# Side-chain edits in a minibinder against a multi-ubiquitin domain-containing protein

The target is a multi-ubiquitin domain-containing protein from Burkholderiaceae.

Target sequence: MRDANFDEQADRQAAPDGGHGGNPLAPNSLGSDLAQALRKVEEAEGEIAKGEADLDEAIHELEELEHSHPVRIVVNTKQVEMPHNRASGLAIKERAIAVGVNIKLDFVLFAELGDGRQEVVKDDQIIHLHSEQRFEAIDNDDHS

Starting binder: SNAKRVMRIEDKMMYNISDLIDALKALKKAKGDEKEEKRVRREIRSIVRKLYALLEEYAAVLA

A model of the two together, with the target as the first chain:
């Protein structure tokens, strides 16, 4: 079962030049890697004698995409690039600090659920990340 | 404005990637079974078409 519990669309709409970061289909991350893996799937599925090696490679590349593609999230209004699409709450805070978000590791991390709700992400809780997913890290003392 | 569209597209991509992995593994297991191979190959082509459509949407939303 699948629910699209997304936030209201953000106001980051008009990039000045439309983002010509390389490959027209996919600038250089998830999109381009997926396009490459799909080409290998098509070659292996075709009638050309490619053998099992091409199929195994395509499966491997798809499994890597499923678990390890980078995502760019938002923590306290600042963009944070995460190297994988899964991370612990602690890793999210550590990465945010590294890129200059003004928080400490003992802040409480909240994930915005897209329907206006927020949910606490514990330091050792591993969650699935989406591009542009929003988080707030709030001082623990502000909740006393 | 695009954050919800990106999340939706990425979710759909991951569902279809998972389905594609399963179908590719099924194709390997179907070796020598002509009927099953034909069936699985149709499924693979369908999933690949969906993923190409999603890639176009993804590129547009990130442009």
């Amino acid at each position: 079962m699948r629910d699209a519990n997304f936030d209201e669309q953000a106001d980051r709409q008009a990039a000045p030049d439309g983002g010509h970061g390389g490959n027209p289909l996919a600038p250089n991350s998830l999109g381009s890697d997926l396009a490459q893996a799909l080409r290998k799937v098509e070659e292996a599925e075709g009638e050309i004698a490619k053998g099992e090696a091409d199929l195994d490679e395509a499966i491997h590349e798809l499994e890597e995409l499923e678990h390890s593609h980078p995502v760019r999230i938002v923590v306290n209004t600042k963009q944070v690039e995460m190297p994988h699409n899964r991370a612990s709450g602690l890793a999210i805070k550590e990465r945010a600090i590294a890129v200059g978000v003004n928080i400490k590791l003992d802040f409480v991390l909240f994930a915005e659920l897209g329907d206006g709700r927020q949910e606490v992400v514990k330091d050792d809780q591993i969650i699935h990340l989406h591009s542009e997913q929003r988080f707030e890290a709030i001082d623990n003392d502000d909740h006393s | 404005s695009n954050a919800k569209r990106v999340m939706r597209i990425e979710d759909k991509m991951m569902y279809n990637i998972s389905d594609l992995i399963d179908a590719l593994k099924a194709l390997k297991k179907a070796k020598g079974d002509e009927k099953e191979e034909k069936r699985v190959r149709r499924e693979i082509r369908s999933i690949v078409r969906k993923l190409y459509a999603l890639l176009e949407e993804y590129a547009a939303v990130l442009a």

All structures are computer models, and all effects on binding are predicted from them rather than measured.

## The two helices of the binder

The first mutant carries valine in place of binder Ile44, which, per the prediction, appears to be neutral. The edit trims one carbon from a branched side chain in helix 2. Neither the mutant nor its parent, the starting binder, docks reliably, and the parent is kept.

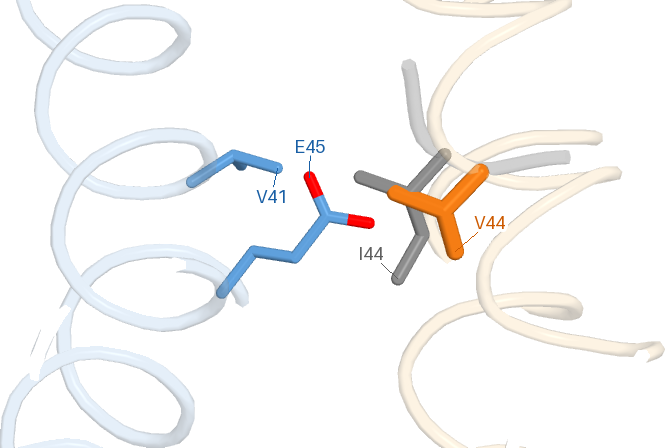
Valine in place of binder Ile44, with the old side chain gray, the new one orange, and target Val41 and Glu45 blue. These views use one predicted model apiece and draw its polar contacts as dashes; only those that persist from model to model count as bonds in the text.

With valine in place of Lys4, the binder is predicted to bind about as before. Exchanging a positive charge for a small hydrophobic group in helix 1 leaves the binding mode unresolved, and the edit is dropped.

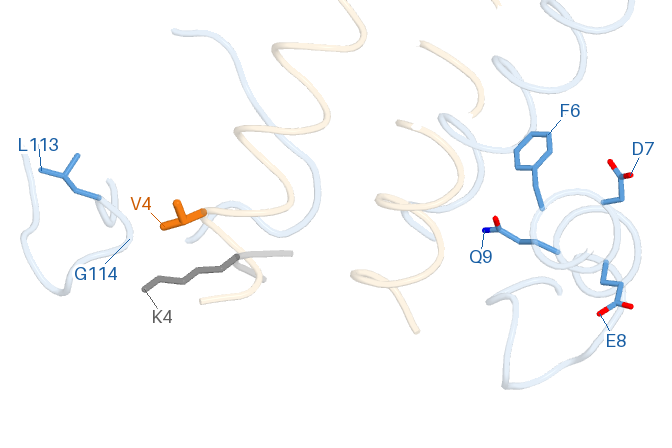
Valine in place of binder Lys4, with target Phe6, Asp7, Glu8 and Leu113.

Given glutamate in place of Ala59, the binder is expected roughly to match the parent. The added negative charge late in helix 2 yields no dependable placement on the target, so alanine stays.

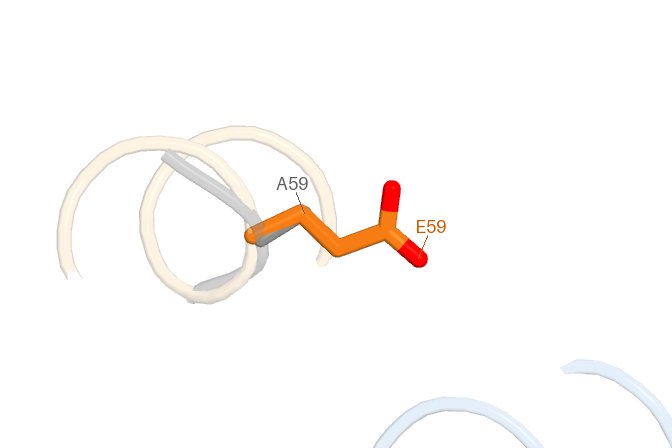
Glutamate in place of binder Ala59, with the parent overlaid on the new pose and no target residue close enough to draw.

With histidine in place of binder Arg45, the modelled grip is scarcely tighter or looser. Helix 2 trades a long cation for a mostly neutral ring, but docking is uncertain with either, and arginine is retained.

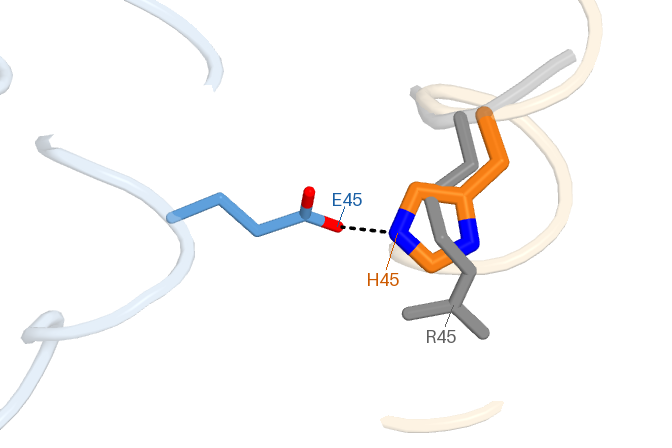
Histidine in place of binder Arg45, with target Glu45.

The next mutant combines arginine in place of binder Lys4, leucine in place of Ile21 and arginine in place of Lys31. The computed outcome is a less stable complex. The first two edits lie in helix 1 and the third in a loop, and all conserve charge or hydrophobicity. No trustworthy contacts explain the loss or single out an edit, and all are discarded.

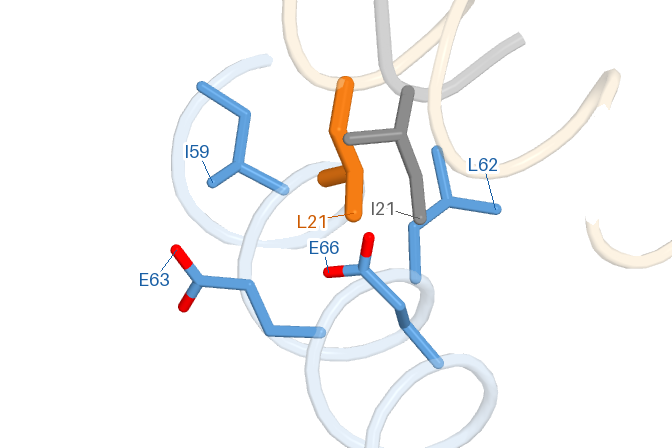
Leucine in place of binder Ile21, with target Ile59, Leu62, Glu63 and Glu66.

## Along the binder's first helix

Benchmarked against the parent, methionine in place of binder Lys4 ranks about equally for predicted binding. Like valine at this site, it removes the charge without establishing a clear pose, and it is not kept.

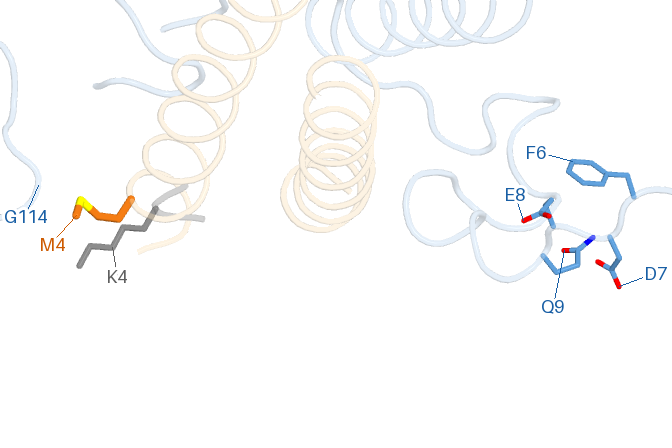
Methionine in place of binder Lys4, with target Phe6, Asp7, Glu8 and Gln9.

Methionine in place of binder Leu24 appears, in the models, to make little difference to binding. The side chain becomes more flexible while staying hydrophobic. The interface remains undefined, and the parent stands.

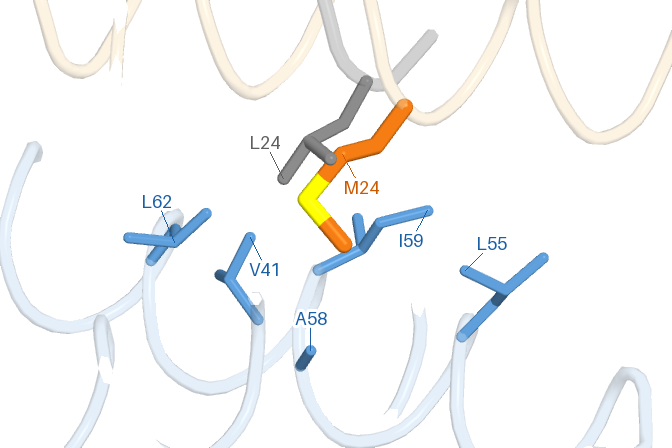
Methionine in place of binder Leu24, with target Val41, Leu55, Ile59 and Leu62.

Once it has isoleucine in place of Arg8, the binder is expected to hold the target much as before. Neither the charged nor the hydrophobic side chain has partners that can be assigned with confidence, and arginine stays.

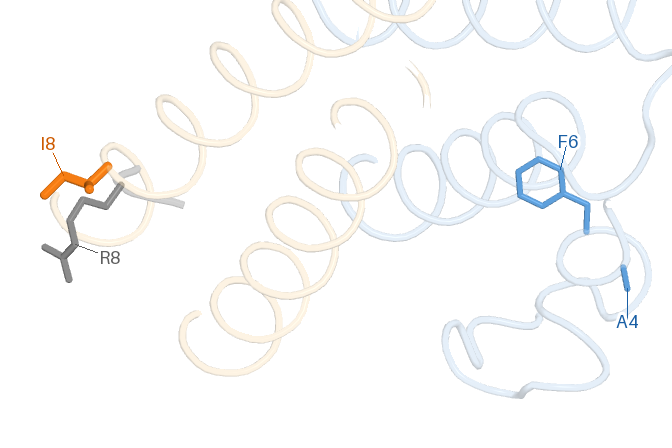
Isoleucine in place of binder Arg8, with target Ala4 and Phe6.

Threonine in place of binder Arg5 gives a mutant predicted to be about level with the parent. The short polar side chain makes no lasting contact with the target, consistent with the lack of gain, and is not carried forward.

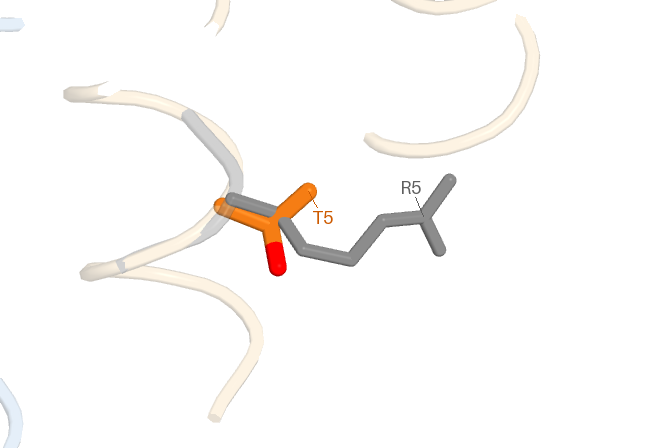
Threonine in place of binder Arg5, with the parent overlaid on the new pose and no target residue within drawing range.

With alanine in place of binder Asn2, the computed grip is essentially unchanged. Alanine generally suits helices, but the binder still has no settled position on the target, and the edit is set aside.

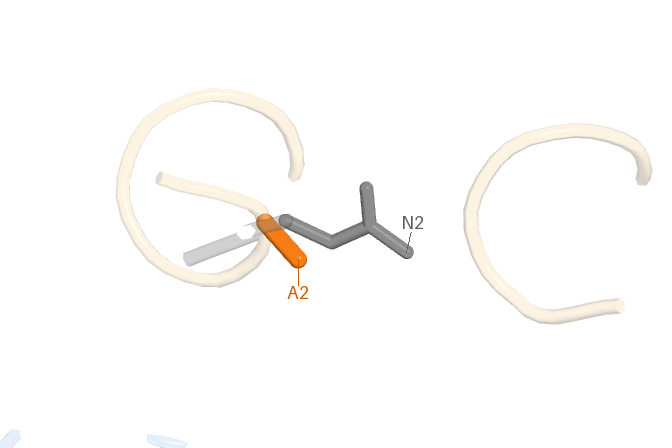
Alanine in place of binder Asn2, with the parent superposed on the new pose and no target residue near enough to show.

## The binder's helical faces and chain ends

Tyrosine in place of binder Ser1 is combined with serine in place of Lys28 and threonine in place of Leu55. Together they are predicted to destabilize the complex. The N terminus gains a ring, helix 1 loses a charge, and helix 2 loses hydrophobic bulk. Any of these could matter, but neither design docks well enough to show which, and the starting binder remains the parent.

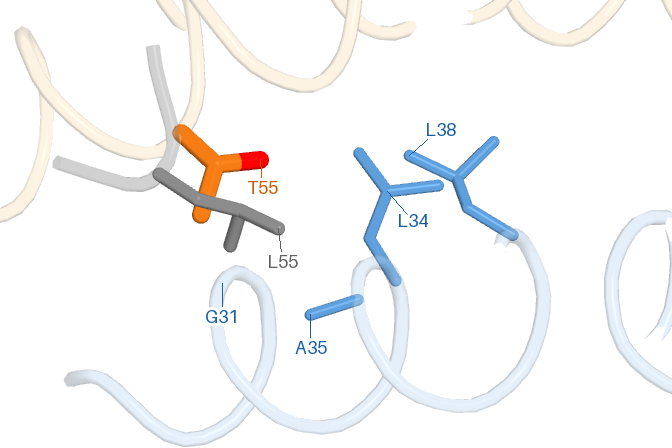
Threonine in place of binder Leu55, with target Gly31, Leu34, Ala35 and Leu38.

Isoleucine in place of binder Val6 is combined with phenylalanine in place of Met14 and arginine in place of Val48. Compared with the parent, this mutant ranks higher for predicted binding.

Whereas the parent has no reliable contacts, all three new side chains meet the target. In helix 1, Ile6 rests against target Ser131, and Phe14 nestles among target Leu30, Leu65, Glu66 and His128. In helix 2, Arg48 lies along target Val41 and Glu42 and forms salt bridges with Glu42 and Glu45. The aromatic ring plausibly fills a partly hydrophobic site while arginine complements an acidic patch, although no edit can be credited alone. This mutant becomes the parent.

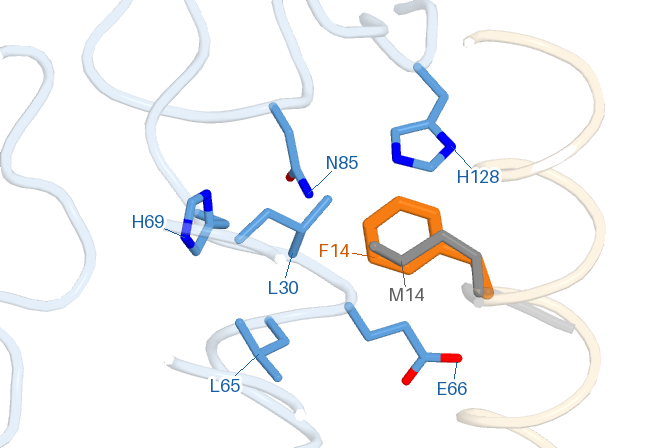
Phenylalanine in place of binder Met14, with target Leu30, Leu65, Glu66, His69, Asn85 and His128.

Per the prediction, arginine in place of binder Tyr58 appears to boost binding greatly. The tyrosine, late in helix 2, lies against target Leu30 and Gly31. Arginine keeps the Leu30 contact and adds a hydrogen bond to target Asn28, as suits an aliphatic stem with a polar tip.

The pose also shifts. Binder Ala3 meets target Leu25, binder Ile6 moves from target Ser131 to Pro24, and binder Asp11 gains a hydrogen bond to the backbone of target Ser131. Binder Met7 and Glu10 both leave target His130. The gain may therefore reflect the overall reseating as much as the local bond. Arg58 joins the parent.

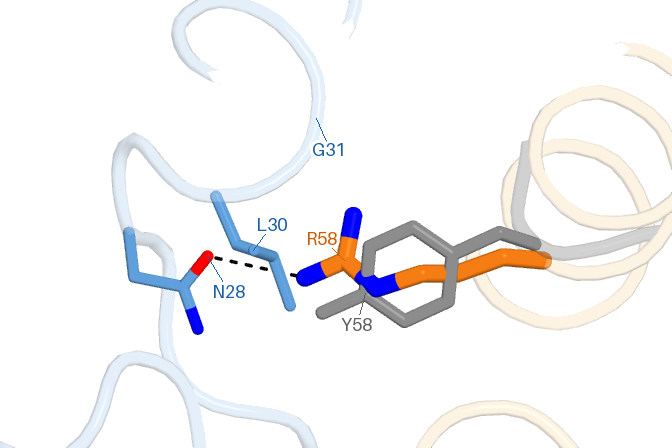
Arginine in place of binder Tyr58, with the parent overlaid on the new pose and target Asn28, Leu30 and Gly31 drawn.

## Around target His128, Ser131 and Glu42

With glutamate in place of Met7, the binder is predicted to bind more tightly. The methionine in helix 1 only grazes target Ser131, whereas glutamate sits against it. A polar side chain may better suit this polar target loop, though no hydrogen bond or salt bridge accounts for the gain. Glu7 is carried forward.

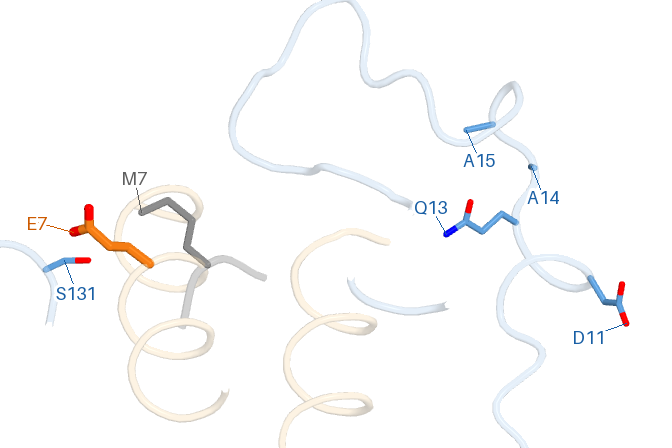
Glutamate in place of binder Met7, with target Asp11, Gln13, Ala14, Ala15 and Ser131.

If lysine is put in place of binder Tyr15, the parent is expected to be by far the better binder. The tyrosine in helix 1 leans on target His128, while lysine finds no steady partner. Nearby, binder Asp11 loses its contact with target His130 and its hydrogen bond to the Ser131 backbone, which binder Glu10 takes over. Binder Glu7 slips from target Ser131 to His130, and binder Ile6 returns to target Ser131. The ring thus seems to help align the helix with this loop, and it is retained.

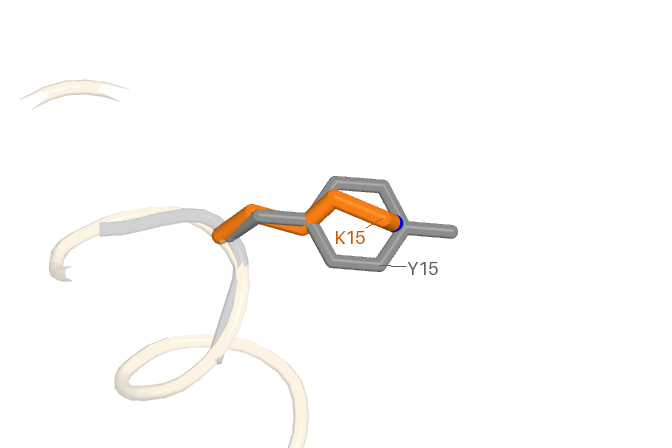
Lysine in place of binder Tyr15, with the parent overlaid on the new pose and no target residue close enough to draw.

Another mutant joins lysine in place of binder Tyr15 with valine in place of Ile44 and arginine in place of Tyr52. Its modelled grip is far looser than the parent's. The contact with target His128 again disappears, with the same rearrangement around His130 and Ser131. In helix 2, binder residue 44 only brushes target Val41 and Glu45 in either form, and residue 52 exchanges packing against target Leu38 for a salt bridge with Glu42. Lys15 alone causes a large predicted loss, so it probably suffices to explain this one. The new salt bridge does not rescue the mutant, and its separate effect is unknown. The parent is kept.

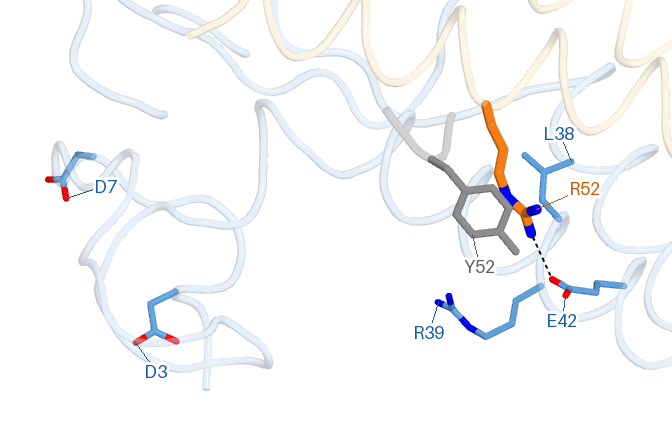
Arginine in place of binder Tyr52, with target Asp3, Asp7, Leu38, Arg39 and Glu42.

## The whole interface

The best design carries Ile6, Glu7, Phe14, Arg48 and Arg58. It has a confidently modelled interface and is predicted to bind far better than the starting binder.

Final binder: SNAKRIERIEDKMFYNISDLIDALKALKKAKGDEKEEKRVRREIRSIRRKLYALLEERAAVLA

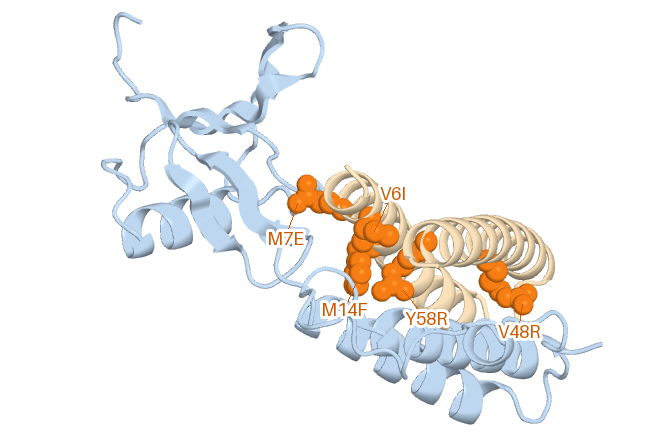
The final complex, with the target pale blue, the binder pale orange and the side chains that differ from the start as orange spheres.

The predictions favor a hydrophobic binder face laid along the target's helices. Binder Ile17, Leu20, Ile21 and Leu24 together cover target Leu34, Val41, Leu55, Ile59 and Leu62, while binder Leu51, Tyr52 and Leu55 cover the stretch from target Gly31 to Leu38. Complementary charges flank this face: binder Lys25, Lys28, Lys31 and Arg48 pair with target Glu63, Asp56, Glu52 and Glu42, respectively, and binder Asp22 with target Arg86. Binder Ser18 hydrogen-bonds to target Glu66, Asn85 and Arg86. Most of these roles are read from the model and are not tested individually.

The single edits favor three binder residues: arginine at 58 beside target Leu30, glutamate at 7 against target Ser131, and tyrosine at 15 against target His128. The hydrogen bond from Arg58 to target Asn28 is not evident in the final model, but that from binder Asp11 to the target Ser131 backbone persists. Aromatic Phe14 and cationic Arg48 are supported as a group with Ile6.

The predictions argue most clearly against lysine at binder position 15, even alongside a new salt bridge elsewhere. They also suggest caution at binder Ile21, Lys28, Lys31 and Leu55, which all contact the target in the final model and are each altered in a poorer triple mutant, although none is isolated as the cause.